Interviewer: A glutamine on a helix, flanked by a basic strand and a partly hydrophobic loop, marks this site on the THUMP domain of a probable tRNA sulfurtransferase from Methanobrevibacter smithii. The binder is an antibody Fv.

The target sequence: GECLENLNKVFGVVSYSPAVSTYGNYEDIEKTLGEYVDNLVDDGFIGKDTRFAIKCRRVGNHDFTSQEMAAFCGSVVVKKVGCPVDLTNPELKIYVEVRDDEAFIYHEK

The starting binder: VH: EVQLVQSGAEVKKPGSSVKVSCKASGYTFTNFWMHWVRQAPGQGLEWIGEIDPDDGETNYNQKFKDRATLTVDKSTSTAYMELSSLRSEDTAVYYCARLNIPEDAVLVLDIWGQGTLVTVSS VL: DIQMTQSPSSVSASVGDRVTITCKASQGVYRYRAWYQQKPGKSPKLLIYAADKLGSGVPSRFSDSGSGTDFTLTISSLQPEDFATYFCQQTRSTPWTFGGGTKVEIK

Predicted structure:
């Protein structure tokens, strides 16, 4: 809560939102990410002009690379919000970590 | 200006190793994956592998998995490709190339280094 | 692995000619494809990505058309600076693979 925000300001520490989890496949990630993004829109964190980037990390064996998943997730956000992808200077970073059969979605505060 | 500047040409003997560097400038190094591609004289392009400079995650073309090693040094914004157990057929120009994900979230190699000629001969 | 078969290996053409270069993928790659131009002694330069997007500074005389497995790079009116070697590439799945190249030479 407020204590964590004050700590981040004092030490310059980057903080992250709590993660939501889902199954680590394209279909479930797409659904969960879509809902996650709807909440970010409602909370004012992302809109049509927000530059965003997806960062994907993987642990385990998968039929896709982290780059392929990041591109896929980026397309989900673009389709829902219509905002631009910008790896150079994103205003919002969304993370998708796929660990074996499980995925975790969160964003940088 | 966004640039990838590679180390100079090398002449190597069979059985040895080579380590090619690729120094990035003009952009945030850790935001873009780096790819390595080679081109034998008069031949097409062959993908070697890729590395995420942020956390060191790598993926290799199976052909090179036992001989290629990709690394990065974040402090100098430099990517490295090491190829061991060199043979004459490894003679090629080796390129680093930056991965971008532009609109529609499609993967593209948008910026390429100038290439490093590695010649393997006895 | 997805094999990329590119033809022809070379073409002789004059300024103003329409030039076509074909690429066939062993599996559907759809929009996950790119074209590169390479001049002698230089690194490849991105021409077209995602089937219909032009790379930075690339003139509109370059275009891609085709299906998920069979697609064509067209240079609608060849210019002196277009004499180069061209490569197709798939980015659908690793290992990423390239066509064998097509050298466009002055007639």
């Amino acid at each position: 809560g407020e204590c964590l925000e004050n700590l981040n300001k004092v030490f310059g520490v980057v903080s992250y939102s709590p993660a939501v989890s889902t199954y680590g496949n394209y279909e479930d990630i797409e659904k969960t990410l879509g809902e996650y993004v709807d909440n970010l829109v409602d909370d004012g964190f992302i809109g049509k002009d927000t530059r965003f980037a997806i960062k994907c990390r993987r642990v385990g064996n998968h039929d896709f690379t982290s780059q392929e998943m990041a591109a896929f997730c980026g397309s989900v956000v673009v389709k829902k919000v219509g905002c631009p992808v910008d790896l150079t200077n994103p205003e919002l970073k969304i993370y998708v970590e796929v660990r074996d059969d499980e995925a975790f979605i969160y964003h940088e505060k | 200006e966004v640039q990838l500047v590679q180390s100079g040409a090398e002449v190597k003997k069979p059985g040895s190793s080579v380590k090619v560097s690729c120094k990035a400038s003009g952009y945030t190094f850790t935001n873009f994956w780096m790819h390595w591609v080679r081109q034998a004289p008069g031949q097409g392009l062959e993908w070697i592998g890729e590395i995420d400079p942020d956390d060191g995650e790598t993926n290799y073309n199976q052909k090179f998995k036992d001989r290629a090693t990709l690394t990065v040094d974040k402090s100098t914004s430099t990517a490295y490709m090491e190829l061991s157990s060199l043979r004459s057929e490894d003679t090629a120009v080796y390129y680093c190339a930056r991965l971008n994900i532009p609109e529609d979230a499609v993967l593209v190699l948008d910026i390429w280094g100038q290439g490093t000629l590695v010649t393997v001969s006895s | 692995d997805i094999q990329m078969t590119q033809s022809p290996s070379s073409v002789s053409a004059s300024v103003g000619d329409r030039v076509t270069i074909t690429c066939k993928a062993s599996q559907g790659v759809y929009r996950y494809r790119a074209w590169y131009q390479q001049k002698p002694g230089k690194s490849p330069k991105l021409l077209i990505y995602a089937a219909d997007k032009l790379g930075s500074g690339v003139p509109s005389r370059f275009s891609d058309s085709g299906s998920g497995t069979d697609f064509t790079l067209t240079i609608s009116s060849l210019q002196p600076e277009d004499f180069a070697t061209y490569f197709c590439q798939q980015t659908r799945s690793t290992p990423w693979t390239f066509g064998g190249g097509t050298k466009v030479e002055i007639k």

Designer: Every structure and binding change here is a computational prediction, not an experimental observation. Numbering runs sequentially along each chain. Binder residues carry VH or VL, and the rest belong to the target. The parent sequence is the best design so far.

Interviewer: Take glutamine in place of VH His35, threonine in place of VH Glu50, glutamate in place of VH Asp52 and glutamine in place of VH Ile101. Would they be expected to raise or lower binding?

Designer: Lower it, the prediction says, so the parent sequence stays. VH Gln35 loses the histidine's hydrogen bond to target Gln67, while VH Thr50 still bonds to Gln67 and VH Glu52 keeps the salt bridge to Lys55. VH Gln101 trades packing against Leu87 for Val85 and bonds to the Ala71 backbone. No single mutation can be blamed.

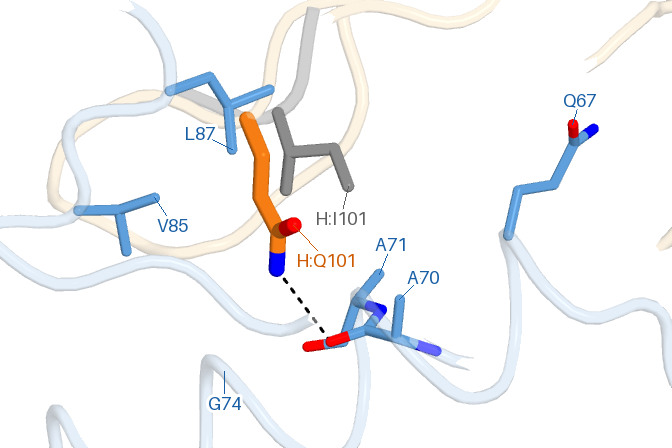
Glutamine (orange) in place of VH Ile101 (gray), with target residues in blue, including Ala71, Val85 and Leu87. Dashes in these pictures mark polar contacts in a single prediction; the text follows the consensus of the predictions, so the two can differ.

Interviewer: How does modelled binding shift, if at all, with asparagine in place of VH Leu99?

Designer: Predicted binding shifts sharply upward, and this becomes the parent sequence. In CDR-H3, leucine rests against target Gln67, whereas asparagine hydrogen-bonds to it. One amide plausibly suits another better than a hydrocarbon does. VH Glu103 also gains contact with Pro84 and a backbone bond with Val85, although VH His35 and VH Glu50 lose their bonds to Gln67, and VH Ala105 leaves Ala71.

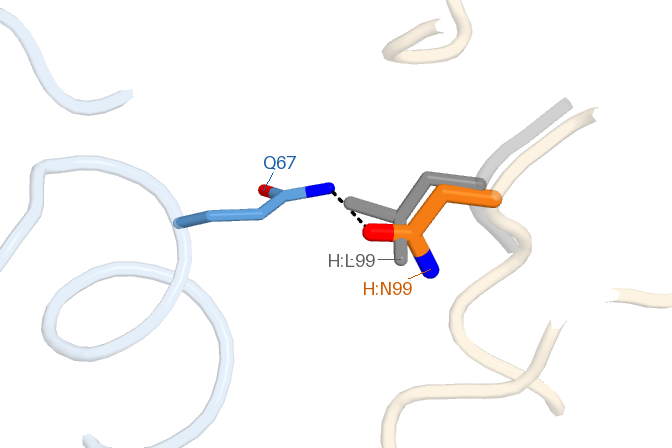
Asparagine in place of VH Leu99, beside target Gln67.

Interviewer: Might a design be expected to bind more poorly with leucine in place of VH Trp33, serine in place of VH Glu50, glutamine in place of VH Asp54 and tryptophan in place of VH Glu57?

Designer: Yes, far poorer binding is expected. In the parent sequence, VH Trp33 lies against target Ser66 and Gln67, VH Asp54 pairs with Lys55 and Arg57, and VH Glu57 pairs with Arg58. Removing acids opposite that basic strand may hurt, but this design cannot be placed reliably on the target, so its contacts are unknown.

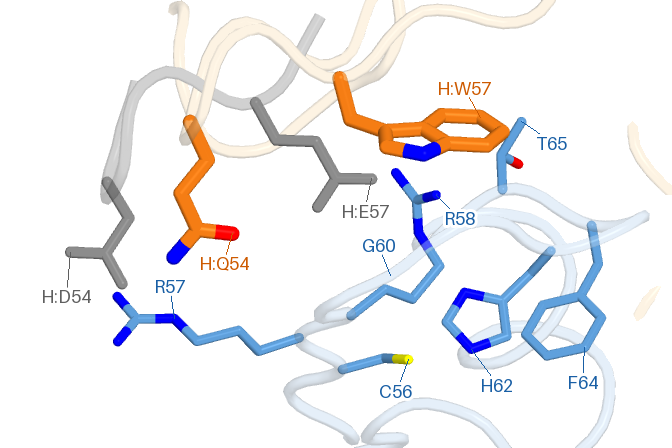
Tryptophan in place of VH Glu57 and glutamine in place of VH Asp54, with target residues including Arg57, Arg58 and Thr65.

Interviewer: Say we put asparagine in place of VH Trp33. Gain, loss, or no real change?

Designer: A predicted loss. This CDR-H1 residue still meets target Gln67 but no longer Ser66, and VH Asp55 loses its salt bridge to Arg57. I infer that a ring covers this surface better than a small amide.

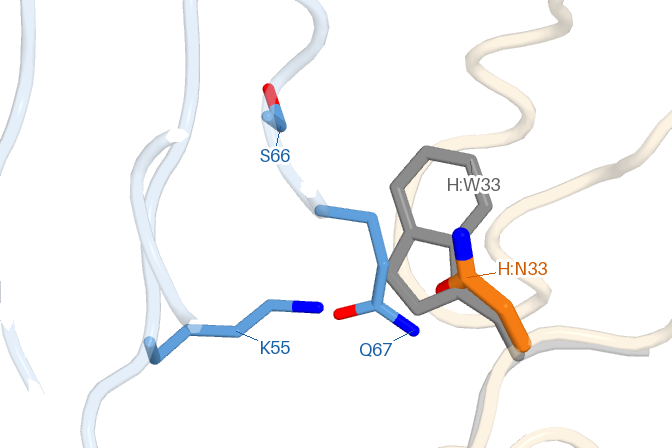
Asparagine in place of VH Trp33, with target Lys55, Ser66 and Gln67.

Interviewer: Does glutamine in place of VH Glu57 lose or gain computed affinity?

Designer: It loses a great deal of predicted affinity. The CDR-H2 glutamate forms a salt bridge with target Arg58 and a hydrogen bond with Ser66. Glutamine hydrogen-bonds to both but has no charge, and the bridge from VH Asp55 to Arg57 also goes. With the shape nearly unchanged, charge seems the likely cause.

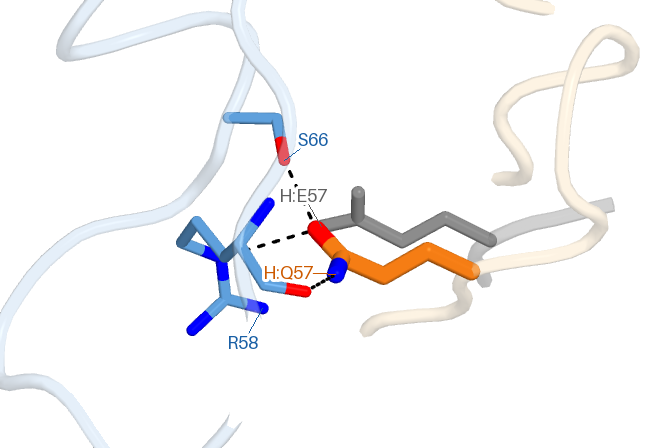
Glutamine in place of VH Glu57, with target Arg58 and Ser66.

Interviewer: Would aspartate in place of VL Tyr32 be preferred over the parent sequence?

Designer: Yes, it is predicted to bind better, and it is carried forward. Neither residue at this CDR-L1 position makes a lasting contact with the target, so the contacts don't explain the gain.

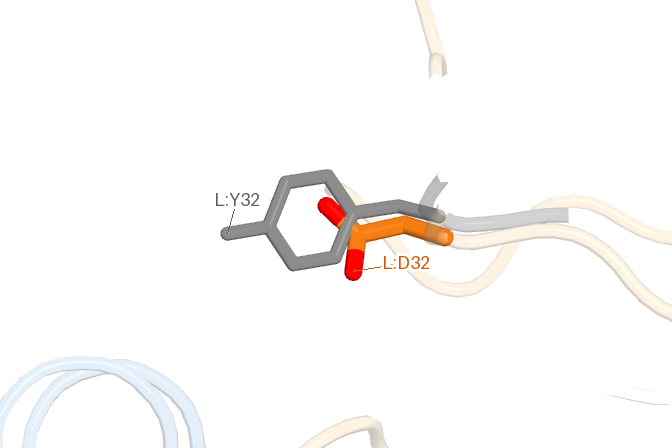
Aspartate in place of VL Tyr32, with no target residue near enough to draw.

Interviewer: Would leucine in place of VH Glu57 be expected to raise or lower binding?

Designer: Lower it greatly, by the prediction. Leucine leans against target Arg58, but both the salt bridge and the hydrogen bond to Ser66 disappear. As with glutamine, touching the arginine seems no substitute for pairing with its charge.

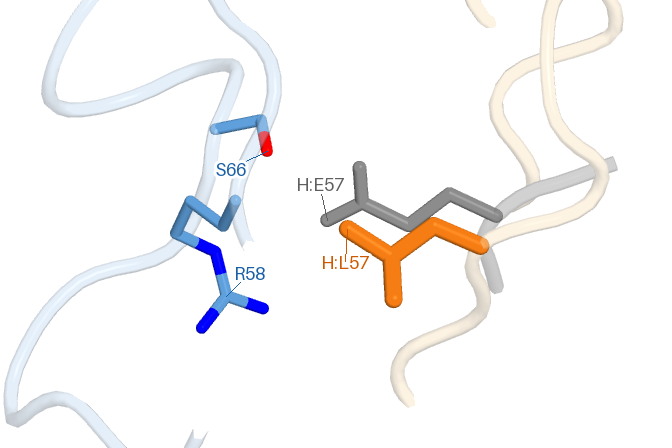
Leucine in place of VH Glu57, with target Arg58 and Ser66.

Interviewer: How does predicted binding shift with phenylalanine in place of VH Trp33, threonine in place of VH Asp55, valine in place of VH Asn59 and methionine in place of VH Pro102?

Designer: Computed binding shifts upward, and all four enter the parent sequence. VH Phe33 stays against target Gln67, without the hydrogen bond tryptophan makes there in the preceding parent, or its Ser66 contact. VH Thr55 gives up the Arg57 salt bridge, VH Val59 keeps the contact with Thr65, and VH Met102, like proline, only grazes Val85. The contact changes are mostly losses, leaving the improvement unexplained, and no one mutation can take the credit.

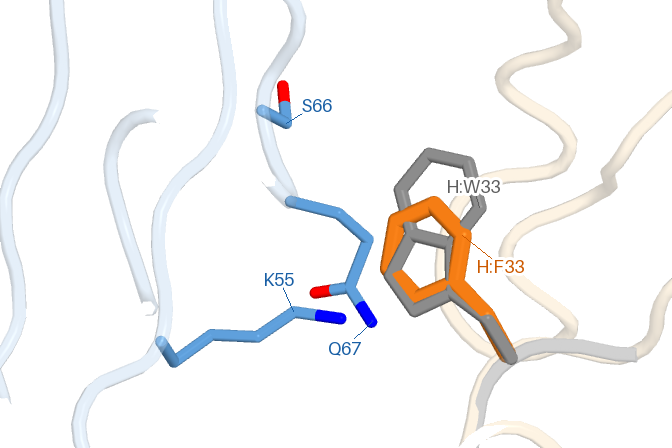
Phenylalanine in place of VH Trp33, with target Lys55, Ser66 and Gln67.

Interviewer: Might histidine in place of VH Phe33 be predicted to weaken binding?

Designer: No, similar binding is expected, and phenylalanine stays. Both rings sit against target Gln67, while VH Asp54 and VH Thr55 pick up contacts with Arg57. That fits the idea that a flat ring serves here, even a polar one.

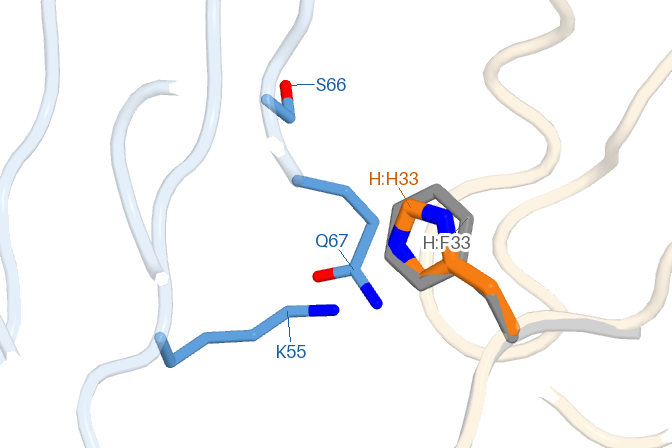
Histidine in place of VH Phe33, with target Lys55, Ser66 and Gln67.

Interviewer: Suppose we put phenylalanine in place of VH Leu107. Gain, loss, or no real change?

Designer: A large predicted loss. Either side chain at this CDR-H3 position meets target Gln67 and Ala71. Some contacts appear elsewhere, but the backbone of VL Thr94 loses its hydrogen bond to Glu68. The bulkier ring may alter how the helix seats against the binder.

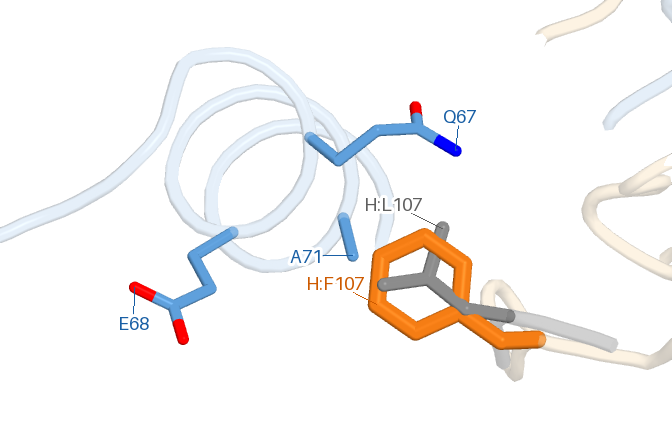
Phenylalanine in place of VH Leu107, with target Gln67, Glu68 and Ala71.

Interviewer: Does glutamate in place of VH Asp54 gain or lose predicted affinity?

Designer: Neither, as modelled, so aspartate stays. In this parent sequence the CDR-H2 aspartate packs and pairs with target Lys55. The longer glutamate bridges to both Lys55 and Arg57, yet the added pairing brings no evident benefit.

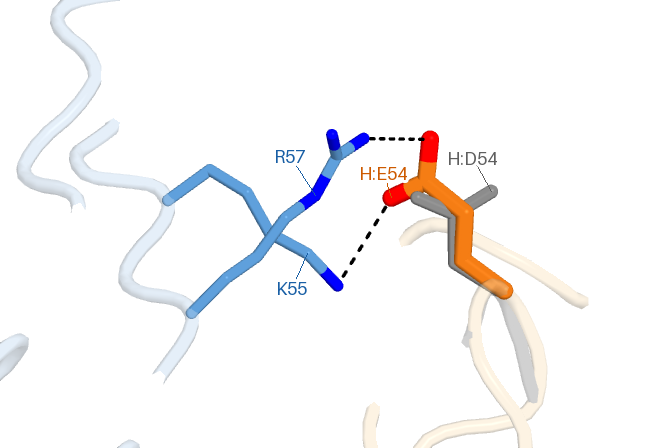
Glutamate in place of VH Asp54, with target Lys55 and Arg57.

Interviewer: Would tryptophan in place of VH Asp54 be preferred for engaging the target?

Designer: No, the two are predicted to bind about equally. Tryptophan lies against target Lys55, Arg57 and Tyr95, and the VH Thr30 backbone gains a bond to Lys55. The salt bridges to Lys55 from this position and VH Asp52 vanish. New packing may offset the lost charge pairing.

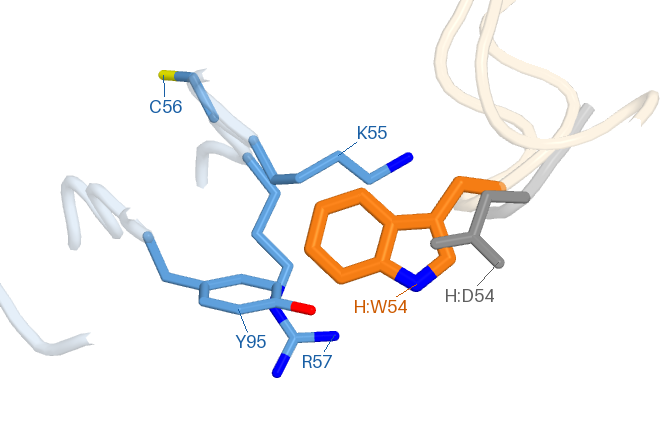
Tryptophan in place of VH Asp54, with target Lys55, Cys56, Arg57 and Tyr95.

Interviewer: Consider arginine in place of VH Phe32, tyrosine in place of VH Phe33, arginine in place of VH Asn99 and aspartate in place of VH Asn100. Would modelled binding rise or fall?

Designer: It is expected to fall steeply. No trustworthy bound arrangement emerges, so I can only describe what is replaced. VH Phe32 packs against target Leu87, which VH Asn100 merely brushes, while VH Phe33 and VH Asn99 hold Gln67. Long, charged arginines may suit neither spot, but the mutations aren't separated.

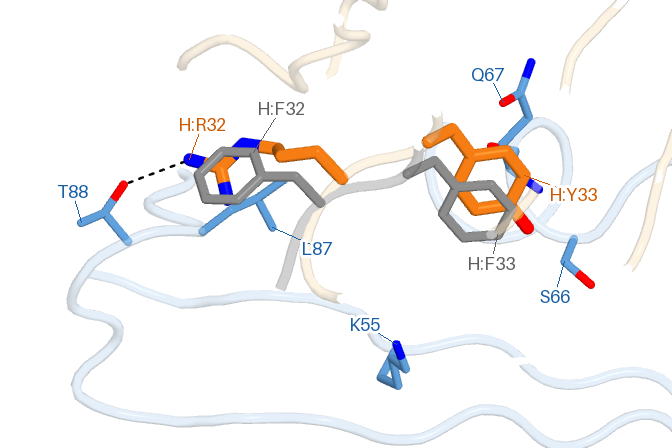
Tyrosine in place of VH Phe33 and arginine in place of VH Phe32, with target residues including Gln67, Leu87 and Thr88.

Interviewer: Which way does computed binding move with methionine in place of VH Phe33, proline in place of VH Ile101, threonine in place of VH Leu107 and valine in place of VL Thr94?

Designer: Far downward in the prediction, and the complex is again too uncertain to read. In the parent sequence, the three VH residues cover target Gln67, Ala71, Val85 and Leu87, and VL Thr94 bonds to Glu68 through its backbone. Proline could distort CDR-H3 and threonine offers less hydrophobic surface, though both explanations are conjecture.

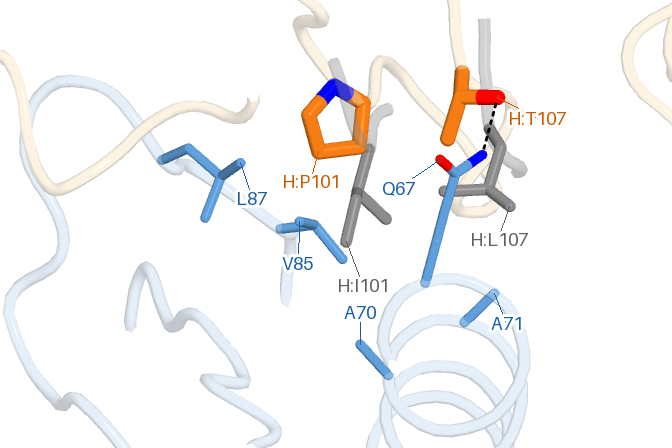
Proline in place of VH Ile101 and threonine in place of VH Leu107, with target residues including Gln67, Ala71, Val85 and Leu87.

Interviewer: Might the design with tyrosine in place of VH Asn31 be expected to bind more poorly?

Designer: No, predicted binding is similar, and asparagine stays. This CDR-H1 position exchanges a hydrogen bond to the backbone of target Leu87 for one to Lys93, apparently an even trade.

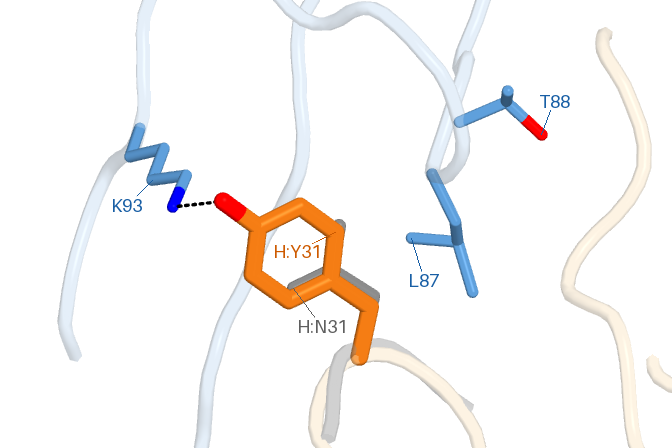
Tyrosine in place of VH Asn31, with target Leu87, Thr88 and Lys93.

Interviewer: Say we put asparagine in place of VH Asp104. Gain, loss, or neither?

Designer: No real change is predicted. The CDR-H3 aspartate hardly reaches target Val78, and asparagine has no stable contact, so this charge probably contributes little.

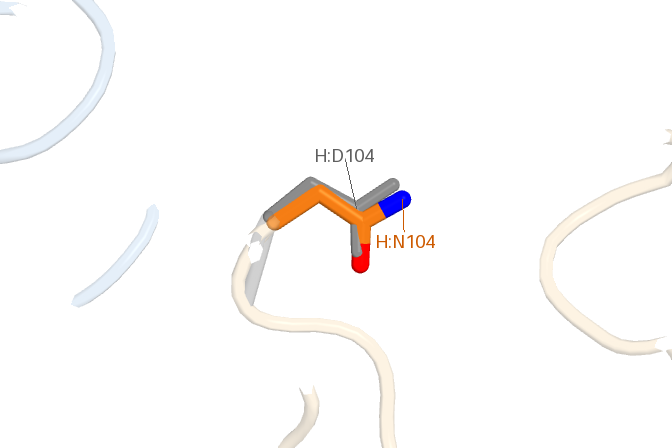
Asparagine in place of VH Asp104, with no target residue near enough to draw.

Interviewer: Is modelled affinity lost or gained with glutamate in place of VH Asn31, tyrosine in place of VH Phe32, glycine in place of VH Asp104 and isoleucine in place of VH Leu107?

Designer: Much predicted affinity is lost. VH Glu31 trades its bond to target Leu87 for salt bridges with Lys55 and Lys93, VH Tyr32 adds a bond to Thr88, and VH Ile107 still meets Gln67 and Ala71. However, VH Ile101 leaves Leu87, and VH Glu103 loses its backbone bond with Val85. Glycine's flexibility or isoleucine's branching might unsettle CDR-H3, but neither is tested alone.

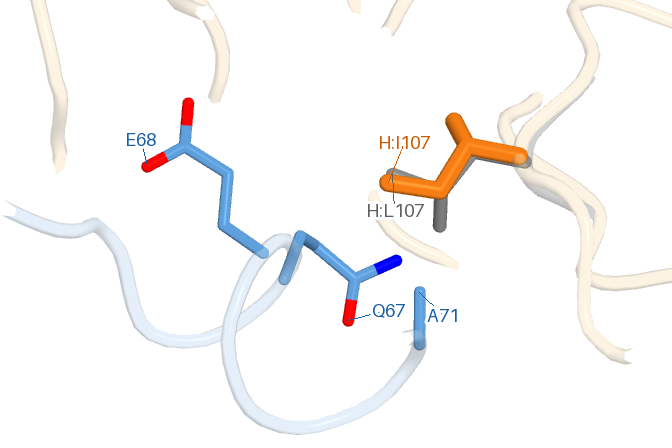
Isoleucine in place of VH Leu107, with target Gln67, Glu68 and Ala71.

Interviewer: Which design comes out best overall?

Designer: The one carrying VH Phe33, VH Thr55, VH Val59, VH Asn99, VH Met102 and VL Asp32. It is predicted to bind far better than the start, with a confidently modelled interface.

Its sequence: VH: EVQLVQSGAEVKKPGSSVKVSCKASGYTFTNFFMHWVRQAPGQGLEWIGEIDPDTGETVYNQKFKDRATLTVDKSTSTAYMELSSLRSEDTAVYYCARNNIMEDAVLVLDIWGQGTLVTVSS VL: DIQMTQSPSSVSASVGDRVTITCKASQGVYRDRAWYQQKPGKSPKLLIYAADKLGSGVPSRFSDSGSGTDFTLTISSLQPEDFATYFCQQTRSTPWTFGGGTKVEIK

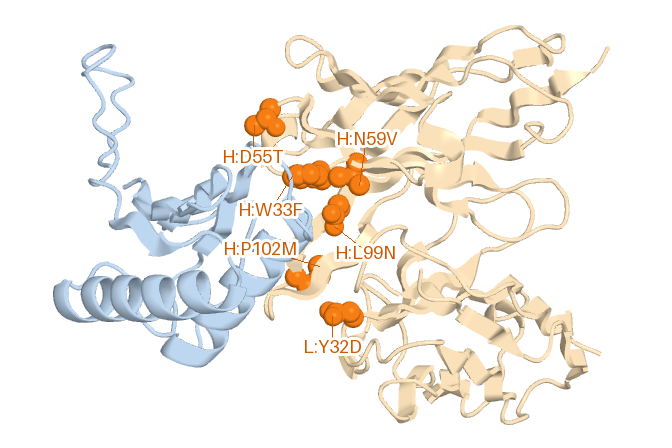
The whole final complex, with the target pale blue, the binder pale orange and side chains that differ from the start as orange spheres.

Interviewer: So what does this target want from a binder?

Designer: The predictions favor surrounding target Gln67 with a hydrogen-bonding asparagine at VH 99, a ring such as phenylalanine or histidine at VH 33, and leucine at VH 107, which also meets Ala71. On the basic strand they favor glutamate at VH 57, paired with Arg58.

Along the target loop, the best design sets hydrophobic VH Phe32 and VH Ile101 against Leu87 and bonds the VH Glu103 backbone to Val85, though no single mutation tests those contacts. VH 31, VH 54 and VH 104 tolerate the individual replacements tried.

The predictions argue against neutralizing VH 57, putting a small amide at VH 33 or enlarging VH 107 to phenylalanine. They also caution against adding salt bridges for their own sake, since the value of a charge here seems to depend on where it sits.